# Editing a minibinder against a LIM zinc-binding domain-containing protein

The starting design was an 84-residue minibinder set against a LIM zinc-binding domain-containing protein from Pseudoalteromonas rubra. Nothing here was measured: every structure and outcome is a computed prediction.

Target sequence: MLDEKVMIHGQEWLYSDIEKEVSWCKALVWDYQQYLKENDHEHCVICYWTIFKTHDVVSGFAYSANGHWICQECFDYFIK

Starting binder sequence: VLYYIKLIKKRKNKVNLSEKEKKIVEKILKLAEEYLEEYGEEAEFEEDEEGARNFKYELAKYAYDKYDKNLSMEIIKVLMRLLN

The two are predicted to dock like this:
């Protein structure tokens, strides 16, 4: 039974829809960092939350690995 | 790109989608055609799990950059449903 629902940044996701991304992320070693590139952005690999240079901790800091990013909420819920 | 356009058209008829999600599929197909026109028919996406992940990411980023974050979020939720 893999039809569990999760809430990420106020958006509902079926776990079965993101399971492959979660599994892929678990194979990486993540470093907590501030996103520093001006006039650019990234998206969380799992929930696609926008990560960009800002003072707001929720979008301005996230976990990175090999050029990929996941937001704090996804890291805490799925990886930690 | 052409592989994923065909796959999406095939799967949209097999997955239980709401009317709202069906309209989003049409937006996805239009965006994929725009992407193909901009980058050519030789846009590189493998026909495996990595290729599907890369296609979803690139199309969502394309929507974000060309239009807005709301469209990007709408399409990625449906793309995850269809391609994962």
């Amino acid at each position: 039974m893999l039809d569990e629902k999760v809430m990420i940044h106020g958006q509902e996701w079926l776990y079965s829809d993101i399971e492959k991304e979660v599994s892929w992320c678990k194979a990486l070693v993540w470093d907590y960092q501030q996103y520093l590139k001006e006039n650019d952005h990234e998206h969380c690999v799992i929930c696609y939350w926008t990560i960009f240079k800002t003072h707001d901790v929720v979008s301005g800091f996230a976990y990175s690995a090999n050029g990929h990013w996941i937001c704090q909420e996804c890291f805490d819920y799925f990886i930690k | 790109v052409l592989y994923y356009i065909k796959l999406i058209k095939k799967r949209k008829n097999k997955v239980n989608l709401s009317e709202k999600e069906k309209k989003i599929v049409e937006k996805i197909l239009k965006l994929a055609e725009e992407y193909l026109e901009e980058y050519g028919e030789e846009a590189e996406f493998e026909e495996d799990e990595e290729g599907a992940r890369n296609f979803k990411y690139e199309l969502a980023k394309y929507a974000y950059d060309k239009y807005d974050k709301n469209l990007s979020m709408e399409i990625i939720k449906v793309l995850m449903r269809l391609l994962n």

The binder met the target through helices 3 and 4. Its Y57, A60, M73, I76 and M80 gathered around Y48, on a target strand. From helix 3, R53 rested against the target's W24, K56 formed a salt bridge with E21, and Y64 lay across H41, H43 and T50. From helix 4, M73 and K77 touched the target's W13, and R81 paired with D17. The binder's last residue, N84, hydrogen-bonded to E21 and the backbone of D17.

Each candidate carried one edit and was compared with the parent, the best design up to that point. Below, the edited residue is always the binder's and its contact partners are the target's.

## D65E

In the D65E variant, binding was predicted to be stronger than in the parent. On helix 3, D65 had only grazed H41 in a target loop, whereas glutamate settled against it. The extra methylene probably supplied the reach while preserving the charge. D65E was carried forward.

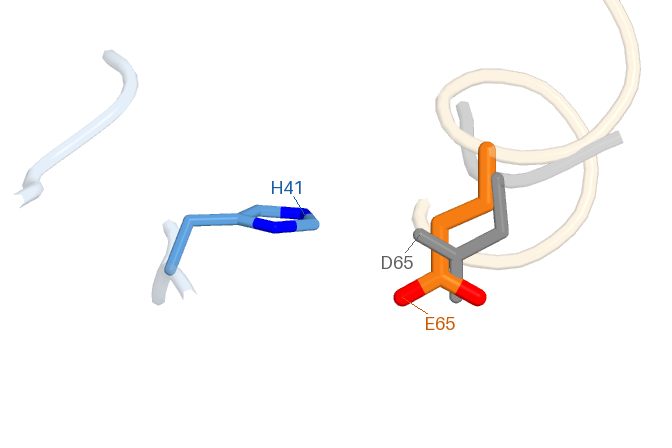
D65E beside the target's H41, with the old side chain gray, the new one orange and target residues blue. Each close-up shows one of several predicted models, with close polar atoms joined by dashes; the text goes by what most predictions agree on, which may be fewer bonds.

## K56T

Our model suggested that K56T greatly hindered recognition of the target. K56, on helix 3, had formed a salt bridge with E21, and with threonine there the binder could not be placed reliably. A short, neutral side chain presumably could not replace that long-reaching positive charge.

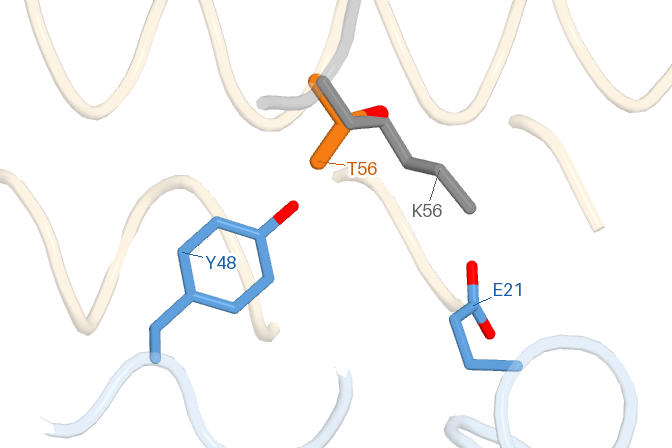
K56T laid onto the earlier design's pose, with the target's E21 and Y48.

## N84D

The N84D complex was predicted to bind far less tightly than the parent. The terminal asparagine had hydrogen-bonded to the backbone of D17, and the variant yielded no trustworthy binding arrangement. Aspartate lacks the amide's hydrogen-bond donor and brings a negative charge near D17 and E21; either could have contributed.

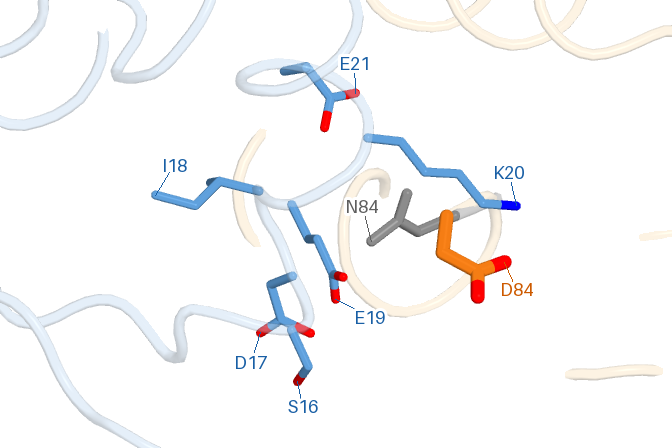
N84D alongside the target's S16 through E21.

## Y57L

The predicted outcome of Y57L for engagement of the target was an improvement. On helix 3, tyrosine had contacted H43 and Y48 and hydrogen-bonded to E42 and the backbone of H43, while its own backbone bonded to Y48. Leucine gave up these hydrogen bonds and nestled against V45 and Y48.

Elsewhere, the binder's K77 gained a hydrogen bond to Q11 and its M80 reached W13 and I18, although M80 left D17 and N84 lost its bond to that residue's backbone. Better nonpolar packing seemed to outweigh the polar losses. The parent became D65E/Y57L.

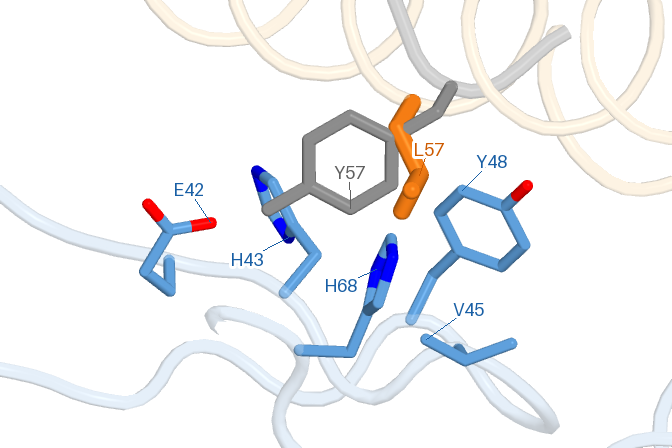
Y57L among the target's E42, H43, V45, Y48 and H68.

## I76F

With I76F, the modelled association was weaker than in the parent. Isoleucine on helix 4 had leaned on Y48, and phenylalanine touched both Y48 and W13. The binder's S72 and the backbones of A60 and K61 gained hydrogen bonds to Y48, but its M80 lost W13 and Y48, and K77 no longer lay against Q11. The larger ring may have crowded its neighbors out of useful contacts.

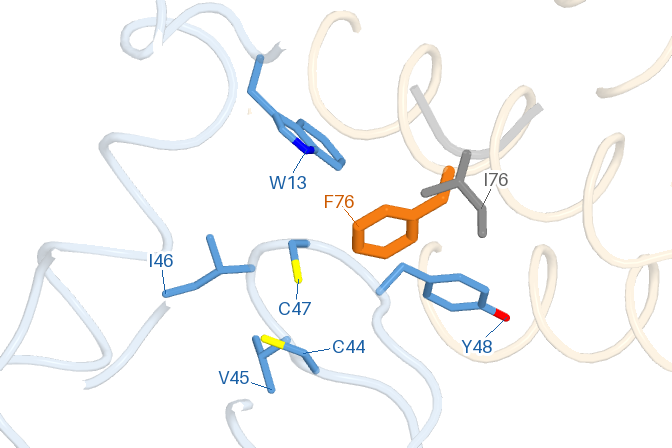
I76F with the target's W13 and C44 through Y48.

## M80F

The model indicated that M80F severely impaired recognition. Methionine on helix 4 had spanned W13, I18, E21 and Y48. Phenylalanine kept the first three and added D17, but lost Y48. A rigid ring probably could not follow this surface as a flexible chain had.

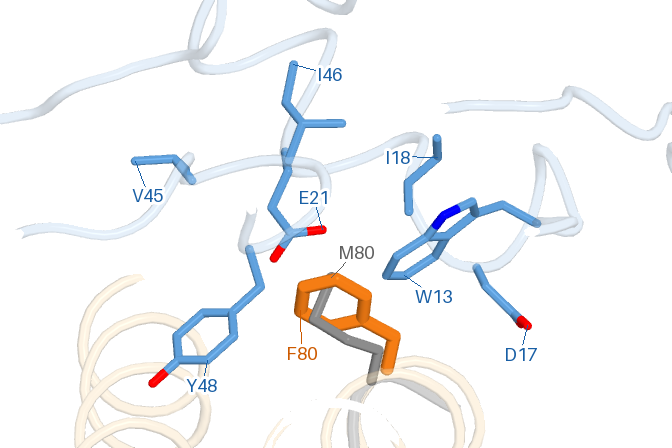
M80F with the target's W13, D17, I18, E21, V45, I46 and Y48.

## K56N

The K56N complex was expected to be far less tightly bound than the parent. Lysine's salt bridge to E21 was removed, and no dependable pose emerged. Asparagine is polar but, like threonine, short and uncharged, which suggested that polarity alone was insufficient here.

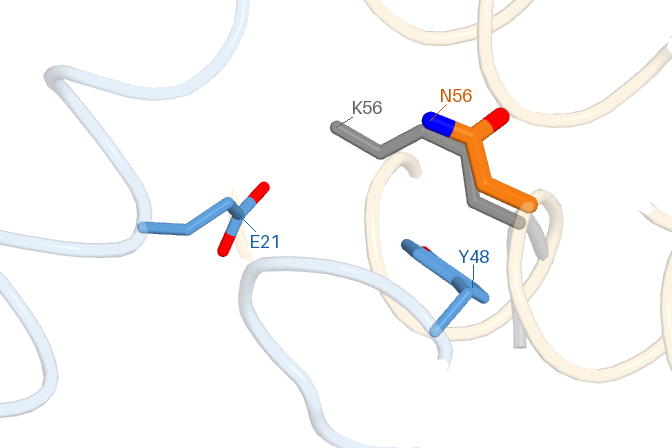
K56N laid onto the earlier design's pose, with the target's E21 and Y48.

## K56T on the D65E/Y57L parent

The computed outcome of K56T in this background was again a large loss. Without the lysine that paired with E21, the binder's position remained uncertain. The packing gained with Y57L apparently could not compensate.

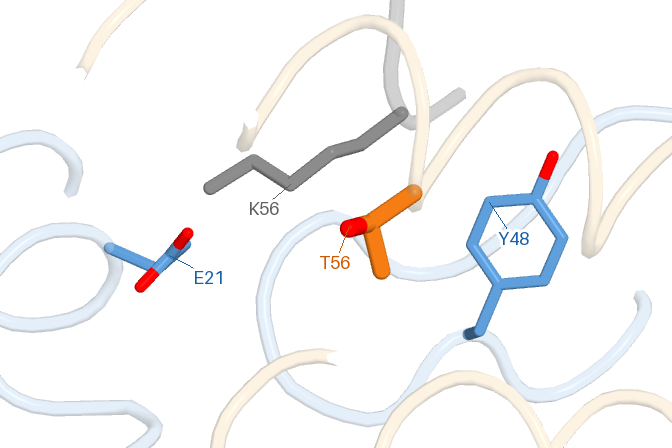
K56T near the target's E21 and Y48.

## K61I

In the K61I variant, predicted binding was much weaker than in the parent. K61, on helix 3, had formed a salt bridge with E42, and the isoleucine variant found no convincing placement. A branched hydrocarbon likely suited this acidic edge of the target poorly.

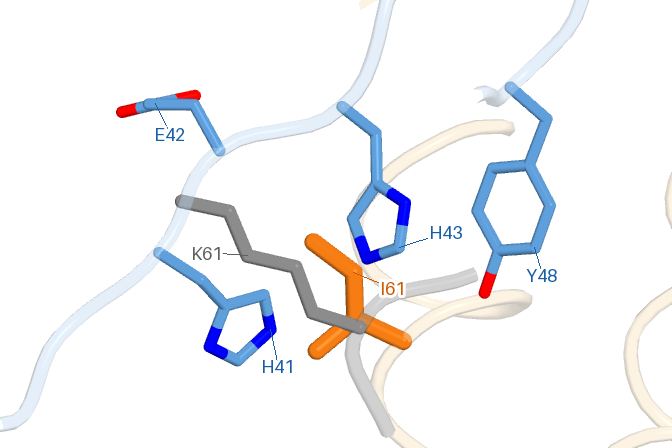
K61I near the target's H41, E42, H43 and Y48.

## R53Y

Our model suggested that R53Y was a major obstacle to recognition. Arginine on helix 3 had lain against W24, and with tyrosine the complex could not be modelled with confidence. Arginine can offer a tryptophan both a flexible chain and a cation, and a neutral ring may have been a poor substitute.

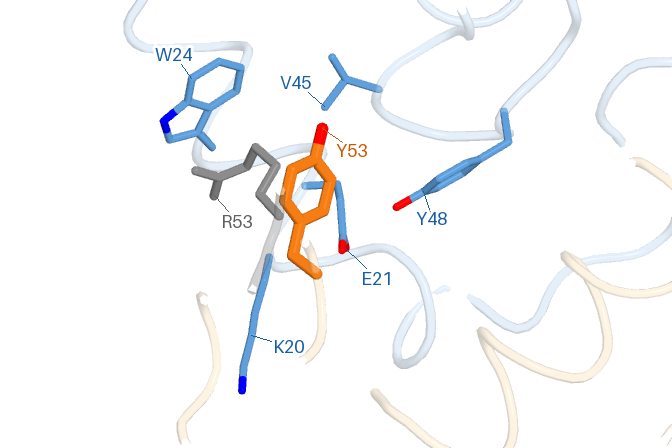
R53Y near the target's K20, E21, W24, V45 and Y48.

## A60L

The A60L complex was predicted to hold together far less tightly than the parent. Both alanine and leucine touched Y48 from helix 3, but the binder's M80 lost W13 in the variant. The added bulk may have disturbed a close fit, although the contacts did not explain so large an effect.

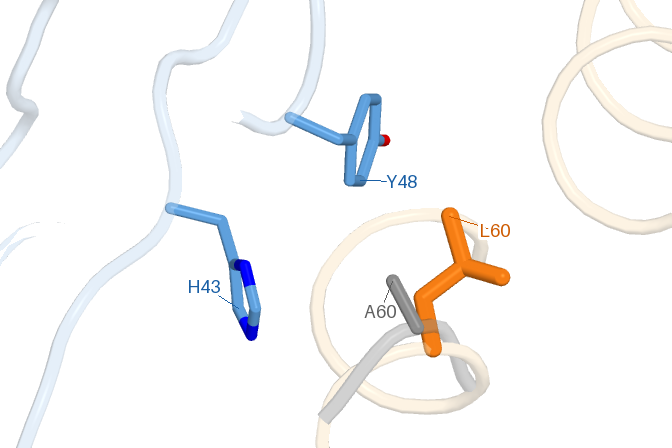
A60L beside the target's H43 and Y48.

## R81N

For target engagement, the predicted result of R81N was a large loss. Arginine on helix 4 had rested against D17 and formed a salt bridge with it. Asparagine stayed in contact and made a hydrogen bond, while the binder's M80 slipped off I18. A neutral hydrogen bond seemed unable to replace the charge pair.

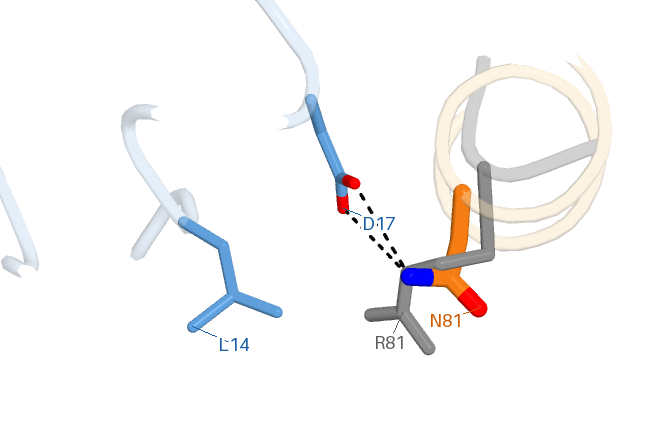
R81N with the target's L14 and D17.

## R53H

With R53H, computed binding was far weaker than in the parent. Replacing the arginine that met W24 again left the binding mode unresolved. Histidine, like tyrosine, is a mostly uncharged ring, so this position probably needed arginine's reach, its charge or both.

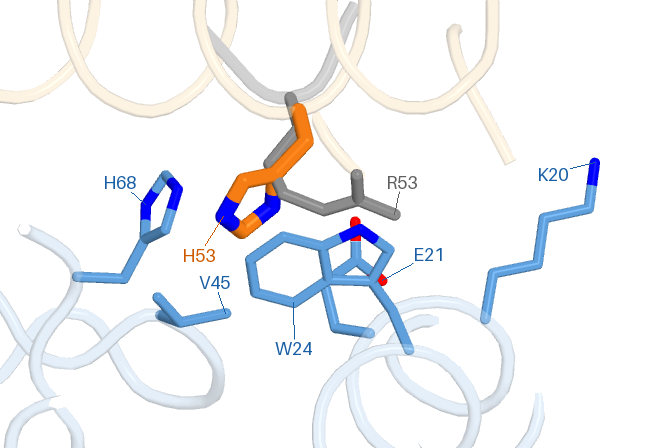
R53H near the target's K20, E21, W24, V45 and H68.

## R81V

The model suggested that R81V sharply reduced recognition. Valine hardly reached D17, where arginine had made a salt bridge, and the binder's N84 also lost touch with D17. Together with R81N, this pointed to a need for a long, positive side chain.

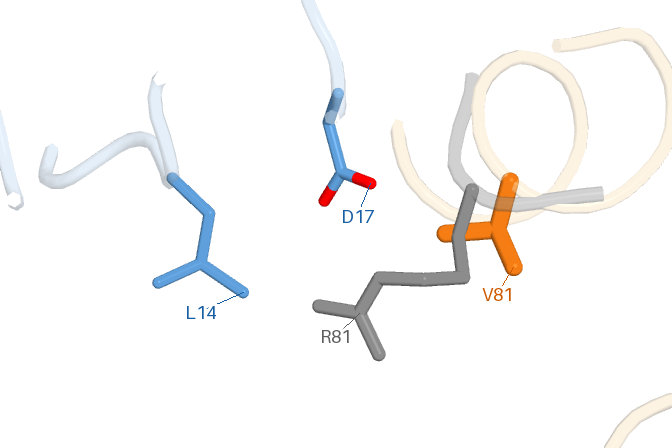
R81V with the target's L14 and D17.

## M80L

The M80L complex was predicted to bind less tightly than the parent. Leucine retained methionine's contacts with W13 and Y48 but not those with I18 and E21. The binder's K77 also drew away from Q11, and N84 from D17. Like phenylalanine, leucine covered only part of the original patch, which suggested that the unbranched chain mattered.

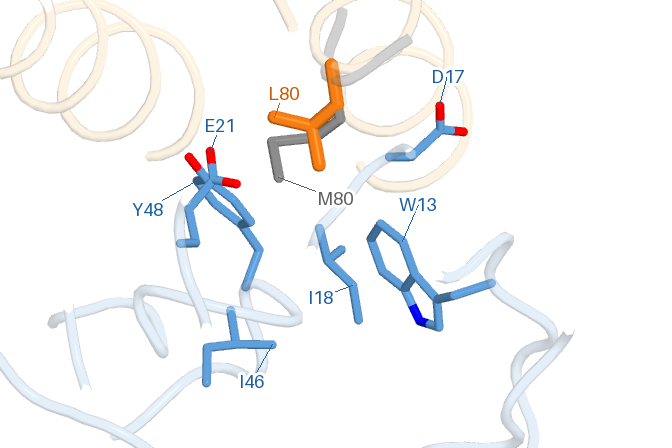
M80L with the target's W13, D17, I18, E21, I46 and Y48.

## I76A

The predicted outcome of I76A for engagement was a large improvement. Alanine still touched Y48, as isoleucine had, and the binder's L57 gained contact with H43. There were apparent costs: the binder's E65 came near the like-charged D40, E49 lost a salt bridge to K20, M73 left W13, and N84 left D17.

These contacts did not account for the gain by themselves. Given the result with phenylalanine, a smaller side chain may have let the helices seat more comfortably around Y48. I76A was kept.

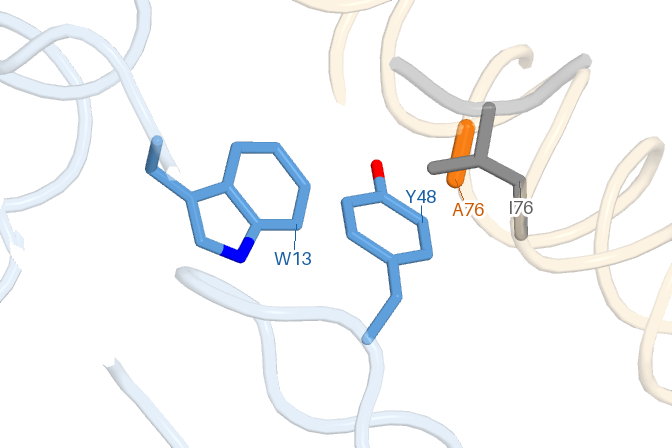
I76A beside the target's W13 and Y48.

## The resulting design

The best design overall was D65E/Y57L/I76A. It had a confidently modelled interface and was predicted to bind far better than the starting design.

Final binder sequence: VLYYIKLIKKRKNKVNLSEKEKKIVEKILKLAEEYLEEYGEEAEFEEDEEGARNFKLELAKYAYEKYDKNLSMEIAKVLMRLLN

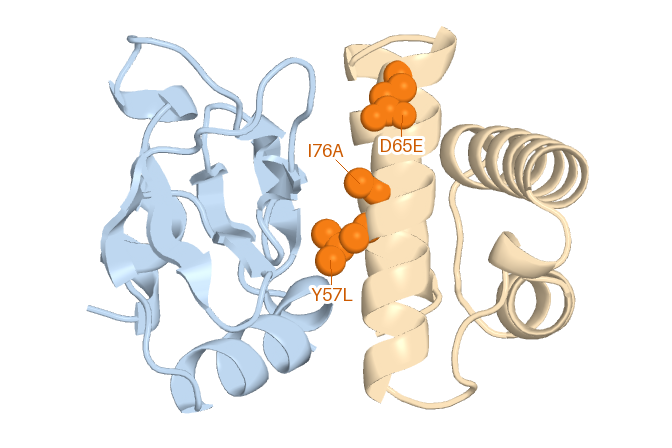
The whole final complex, with the target pale blue, the binder pale orange and the side chains that differ from the start as orange spheres.

## What this target wants from a binder

The predictions favored a close nonpolar fit around the target's Y48: alanine at binder positions 60 and 76, leucine at 57, and a flexible methionine at 80 spanning W13, I18, E21 and Y48. Glutamate at 65 reached the target's H41 better than aspartate. The binder's Y64, M73 and K77 also lined the interface but were never varied.

Around that center, the predictions favored long, positive side chains facing the target's acidic residues. In the final model, the binder's R53 and K56 paired with E21, K61 with D40, and R81 with D17, while R53 also lay against W24. The changes they argued against were removing these charges, adding bulk at 60 or 76, putting a ring or branch at 80, and placing an acidic side chain at 84.